Biochemist: The target is single-stranded DNA-binding protein from Bifidobacterium: MSINEIKTTVFGFMGTQPARLGQPGTTPVCSFRLGSTPAYYDAAAGVWKRKSTTWLTVKAFRTLAVNALACLHKGDPVMVTGSLVTEEWTSDGQPHSSLVLVADGIGHDLARGQDTFTRIRSGTAPIDEGAAGADPWTTPLTSSPSETAPASSVPSAAERTPVGTSNAG

The starting nanobody, numbered sequentially, is: EVQLVESGGGLVQPGGSLRLSCAASGFNMYYNLISWVRQAPGKGLEWVATILEYYNDIDYVDSVKGRFTISRDNAKKSLYLQMNSLRAEDTAVYYCAKENNGEPGKFSRGQGTLVTVSS

Folding the sequences together gives this model.
């Protein structure tokens, strides 16, 4: 029995390409950044206006991860439903946290476009099983010296709301 | 900051056993793939085992199935690799590794712990 679980649905845009995590042959894991920017139509001004963007990391597992990697791209309008959790860490003696949405379902947001569905059945090959080329573990493990931000912090600038006006930095 | 610290390595005879430990901090292990990898002298890294606790999914490379067991201690935020029936070819530095979110092929790992299997 679980209590106090935060189930939510978030509509937004993908801020990154979905990325496969883990060794080929292990449980598939997909991760991407999701930006959600509330907007409203200002009838007096005749334009759409945007509020601040909420960013979060989406994680998907197993079959959902495989399908997300095959179907989703940076900039896609999506809806994601799942459990909202906090990942916490300490850096330079300071506590940090980040919101992660553990996805139960992901779909293209059809209010913003059209999609073509391909039914996947048992026995259909995964999108890239065993095709990663050389053993990914032959690359030296290093910290990422060219990382521009902490691991869970800055989303990349991506497609915004349907209102073209952005709050420039 | 993500930190992983391996321990428990040593010298052991063929057929012997060791239990490696990985103390993890700076992230929530429950939702992350955590792997044991090893590097034999003069060779590249070889994946050994992975756990995803969220689904209780555990995978091993074929060469260690039936001999190695990955497990977790919820109270200590620790990951373990129980290694039984050790062979000379298991000699390696063993690392506990977590792939960085959104960065395929980039990993956080510790300094490793040496396992030597020798008569």

Structural biologist: All structures and binding effects here are computed, not measured.

Biochemist: If the nanobody acquires F107->D in CDR3, which way does binding move?

Structural biologist: Downward, the prediction says. F107 has no steady target contact, yet aspartate leaves no reliable pose. The contacts don't explain why.

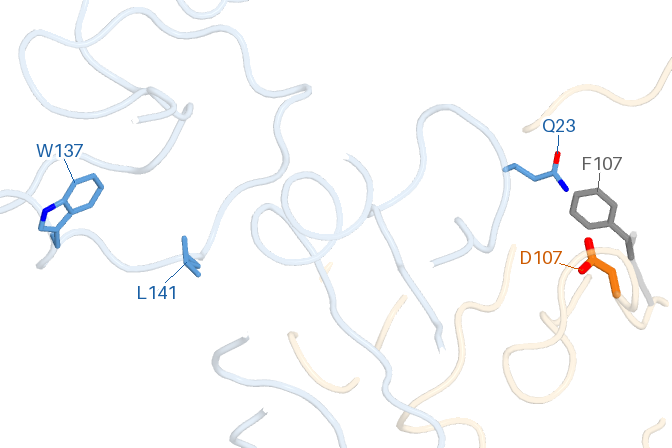
F107->D near target Q23, W137 and L141, with the old side chain gray, the new orange and target residues blue. Throughout, dashed lines are the polar contacts of just the one model drawn; some don't hold up in repeat predictions, and the text doesn't count them.

Biochemist: Should E99->M in CDR3 bind worse than the current lead?

Structural biologist: Yes, it is predicted to. E99 rests against target L21 and hydrogen-bonds to the G22 backbone. Methionine gives no convincing pose, perhaps because this site prefers a polar group.

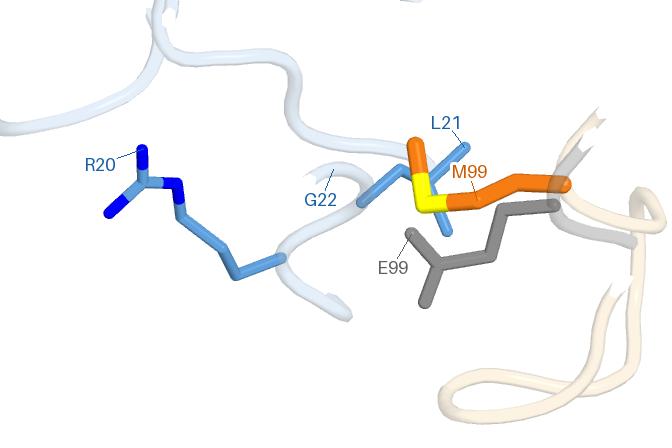
E99->M overlaid on the earlier pose, beside target R20, L21 and G22.

Biochemist: Is it true that G102->F in CDR3 leaves binding unaffected?

Structural biologist: No, predicted binding rises. Glycine only grazes target L21 and S31. In a shifted pose, phenylalanine packs against target R33 and T57, probably burying surface that glycine cannot reach. This becomes the current lead.

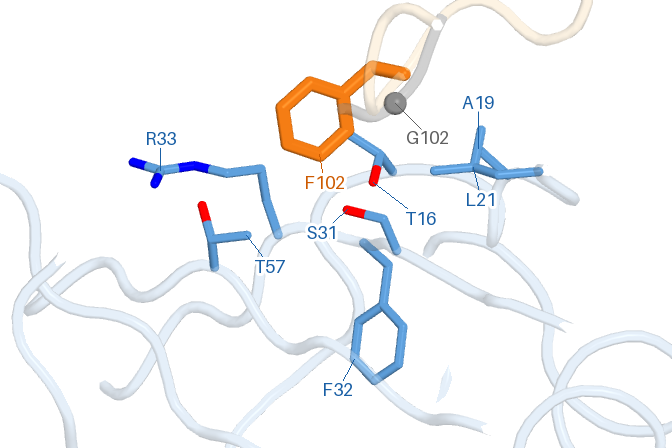
G102->F among target L21, S31, R33 and T57.

Biochemist: Does combining N32->W in CDR1 with E99->F make a stronger binder?

Structural biologist: No, a far weaker one in the model, with no dependable pose. Bulky rings replace side chains that hydrogen-bond to target K59 and G22, respectively. Neither substitution can be blamed alone.

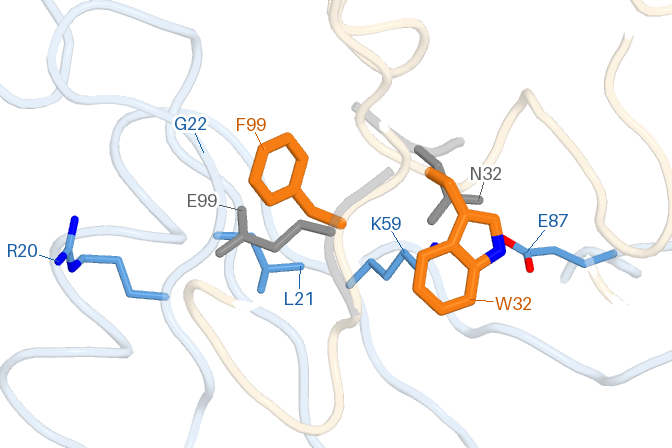
N32->W and E99->F overlaid on the earlier pose, near target L21, G22, K59 and E87.

Biochemist: How would you describe the impact of D57->E in CDR2?

Structural biologist: Negative, by prediction. Both acids pack against and hydrogen-bond to target T27 and form a salt bridge with R62. Binder Y31 even gains a backbone hydrogen bond to target K59, so the contacts leave the decline unexplained.

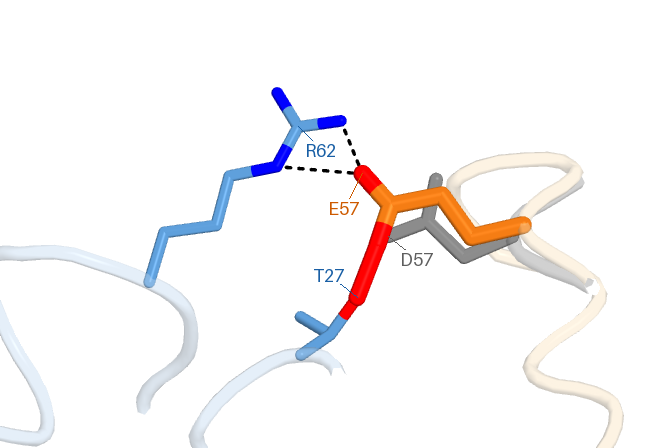
D57->E beside target T27 and R62.

Biochemist: Where does binding go with N32->Y?

Structural biologist: Sharply downward in the model. N32 hydrogen-bonds to target K59, whereas tyrosine yields no trustworthy pose. Its ring may be too large for this polar spot.

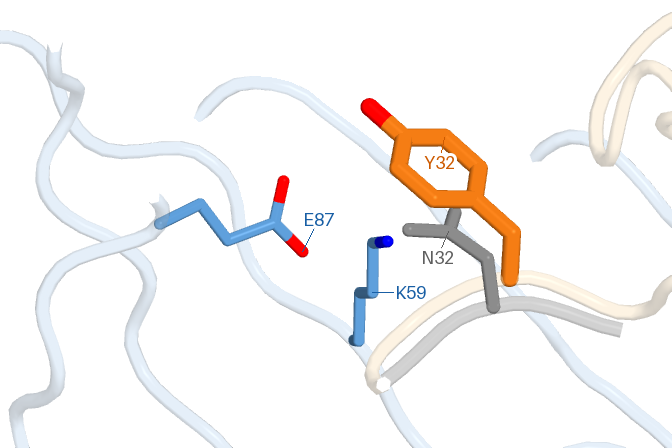
N32->Y overlaid on the earlier pose, beside target K59 and E87.

Biochemist: Should Y55->D in CDR2 bind worse than the current lead?

Structural biologist: No, it is expected to bind about the same. Tyrosine lies against target F61 and R62; aspartate loses F61 but forms a salt bridge with R62. As the pose shifts, binder D57 loses its own bridge and L52 leaves target T27, while binder Y31 gains a backbone hydrogen bond to target K59. These trades may cancel, and Y55 stays.

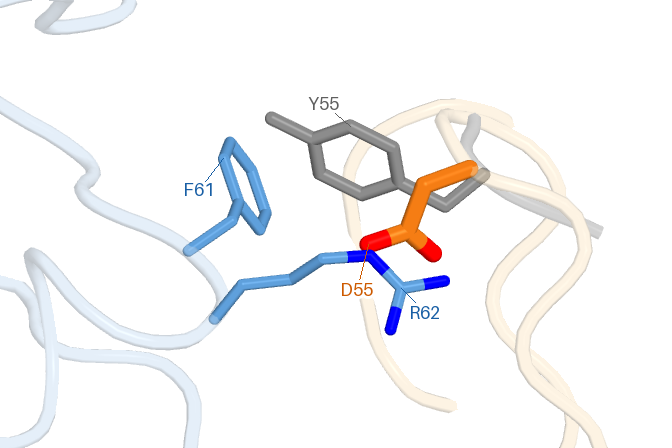
Y55->D near target F61 and R62, with the old binder overlaid on the new pose.

Biochemist: Does D59->N in CDR2 leave binding unaffected?

Structural biologist: Essentially yes, as modelled. The pose moves, and the amide keeps the packing against target T26 while adding a hydrogen bond to the G25 backbone. That brings no evident benefit, so binder D59 stays.

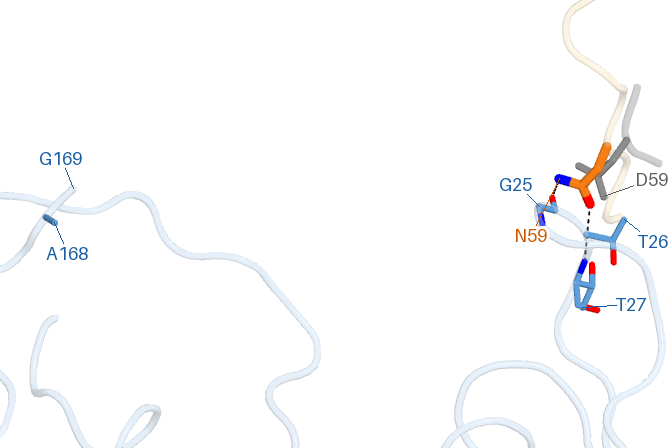
D59->N beside target G25, T26 and T27.

Biochemist: Is the design with L52->F in CDR2 a stronger binder?

Structural biologist: No, it is predicted to be far weaker. Leucine nestles against target T27 and F61. Phenylalanine gives no credible pose, suggesting too little room for a ring.

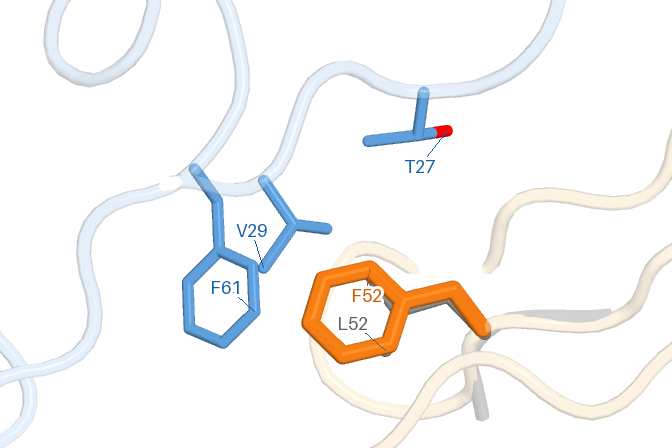
L52->F overlaid on the earlier pose, near target T27, V29 and F61.

Biochemist: What is the impact of Y55->L?

Structural biologist: Positive, according to the prediction. Leucine meets target F61 and R62 just as tyrosine does, so the contacts don't account for the gain. It joins F102 in the current lead.

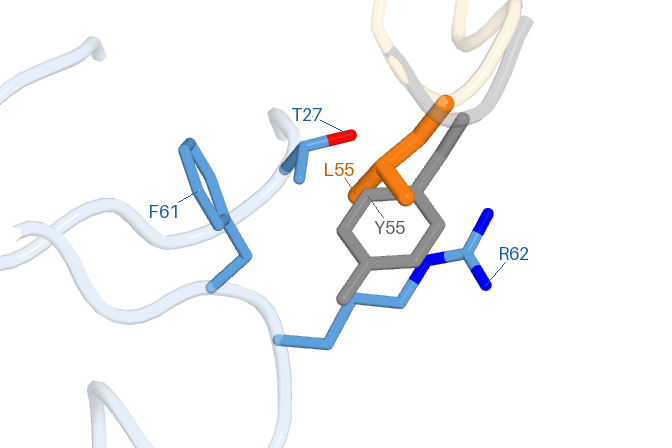
Y55->L beside target T27, F61 and R62.

Biochemist: If that lead acquires P104->Q in CDR3, which way does binding move?

Structural biologist: Downward, as computed. Proline sits against target A19 and R20, which glutamine merely brushes. The rigid ring may both supply packing and steady the loop.

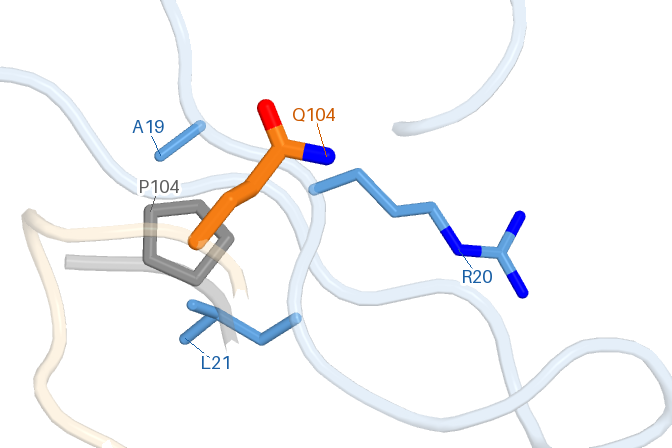
P104->Q near target A19, R20 and L21.

Biochemist: Should F27->W in CDR1 plus N101->T in CDR3 bind worse than the current lead?

Structural biologist: No, predicted binding improves, and both carry forward. Either ring at binder position 27 only skims target W89. N101 makes glancing contacts, whereas T101 packs against and hydrogen-bonds to target K59 and E87, and has a backbone hydrogen bond to S31.

Elsewhere, binder T50 gains packing with target T26, and binder L55 a backbone hydrogen bond to target R62. Binder F102 trades target F32 and R33 for E87, which binder N28 leaves. Threonine looks the likelier contributor, but this design cannot separate the two.

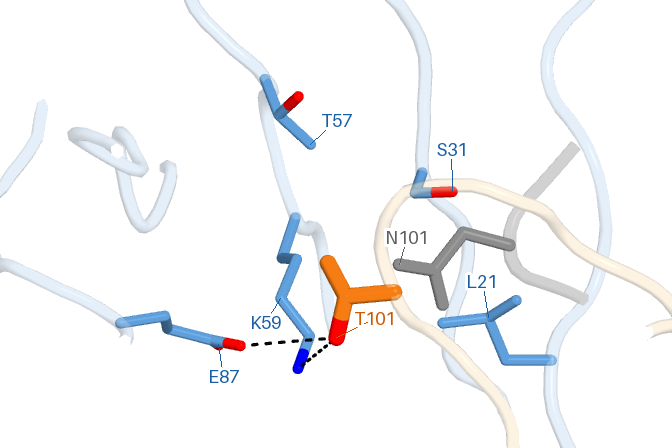
N101->T among target S31, K59 and E87.

Biochemist: Is it true that going back with L55->Y leaves binding unaffected?

Structural biologist: Yes, essentially, in the model. Tyrosine keeps the packing with target F61 and R62 but lacks the backbone hydrogen bond. Leucine stays, though its advantage seems to depend on the surrounding design.

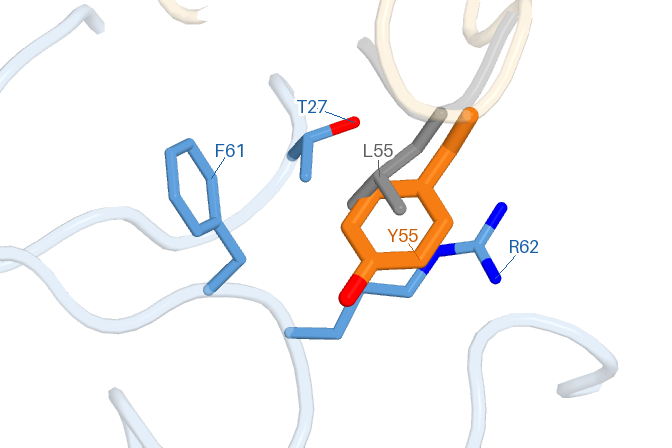
L55->Y beside target T27, F61 and R62.

Biochemist: Does L52->I make a stronger binder?

Structural biologist: No, it is expected to bind about as well. Both isomers contact target T27 and F61, consistent with a site suited to their size. Other contacts reshuffle: binder V2 and W27 gain packing with target E88, for instance, while binder N32 loses its hydrogen bond to target K59. L52 stays.

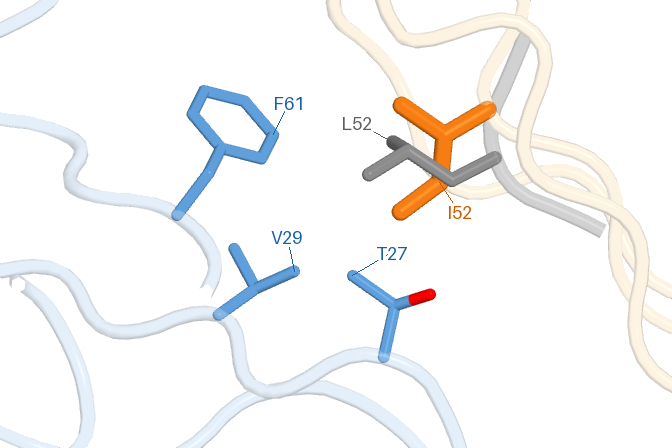
L52->I near target T27, V29 and F61.

Biochemist: How would you describe the impact of E99->D?

Structural biologist: Positive, by prediction, making this the current lead. The shorter acid scarcely reaches target L21 and G22, giving up glutamate's packing and hydrogen bond. The pose adjusts, and binder N32 switches its hydrogen bond from target K59 to E87. Perhaps a small polar group lets the loop settle better.

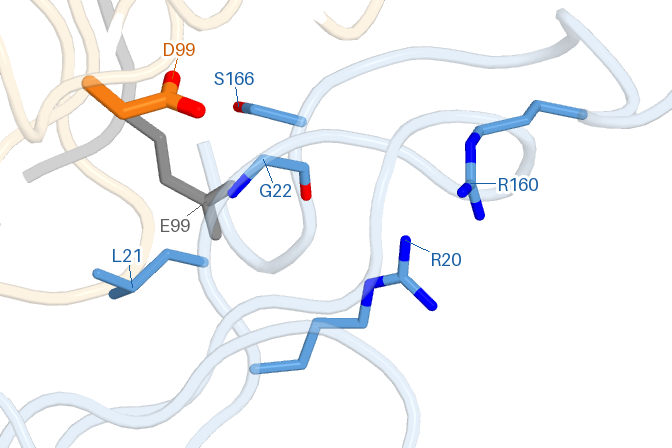
E99->D near target R20, L21, G22 and R160.

Biochemist: Which way does binding move with T101->N?

Structural biologist: Steeply downward, the model says. Asparagine keeps the hydrogen bonds to target S31, K59 and E87 but stops packing against E87. The pose shifts, binder N32 returns to target K59, and binder F102 loses target E87 and V100. Threonine's branched shape probably supports packing that hydrogen bonds alone cannot replace.

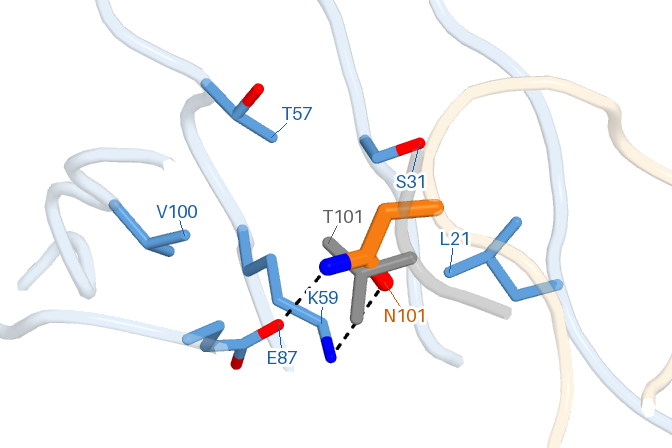
T101->N among target S31, K59, E87 and V100.

Biochemist: Which design is best overall?

Structural biologist: The one carrying F27->W, Y55->L, E99->D, N101->T and G102->F, predicted to bind far better than the start: EVQLVESGGGLVQPGGSLRLSCAASGWNMYYNLISWVRQAPGKGLEWVATILEYLNDIDYVDSVKGRFTISRDNAKKSLYLQMNSLRAEDTAVYYCAKDNTFEPGKFSRGQGTLVTVSS

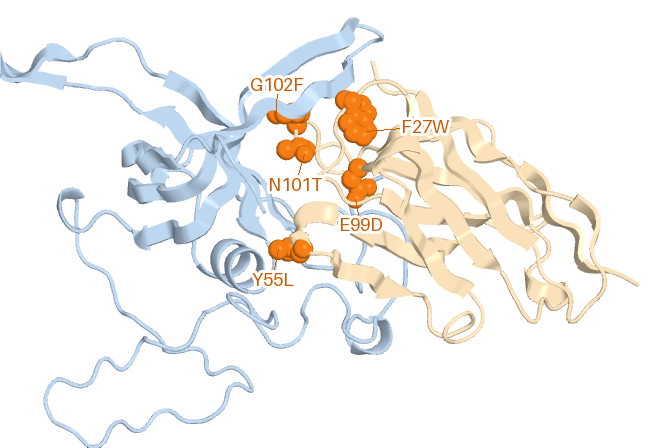
The final complex, with the target pale blue, the binder pale orange and side chains differing from the start as orange spheres.

Biochemist: What does this target want from a binder?

Structural biologist: In CDR3, the predictions favor threonine at 101 against target K59 and E87, and phenylalanine at 102, which ends up against target T57, E87, W89, S98 and V100. They also favor a short acid at binder position 99 and proline at 104.

In CDR1 and CDR2, they favor small, polar asparagine at 32, leucine or isoleucine at 52 against target T27 and F61, and aspartate at 57 facing target R62. Binder positions 55 and 59 are more tolerant, with leucine at 55 matching or beating tyrosine. The contribution of binder W27 remains unresolved.

They disfavor aromatic rings at binder positions 32 and 52, asparagine at 101, glutamate at 57, methionine at 99, glutamine at 104 and aspartate at 107.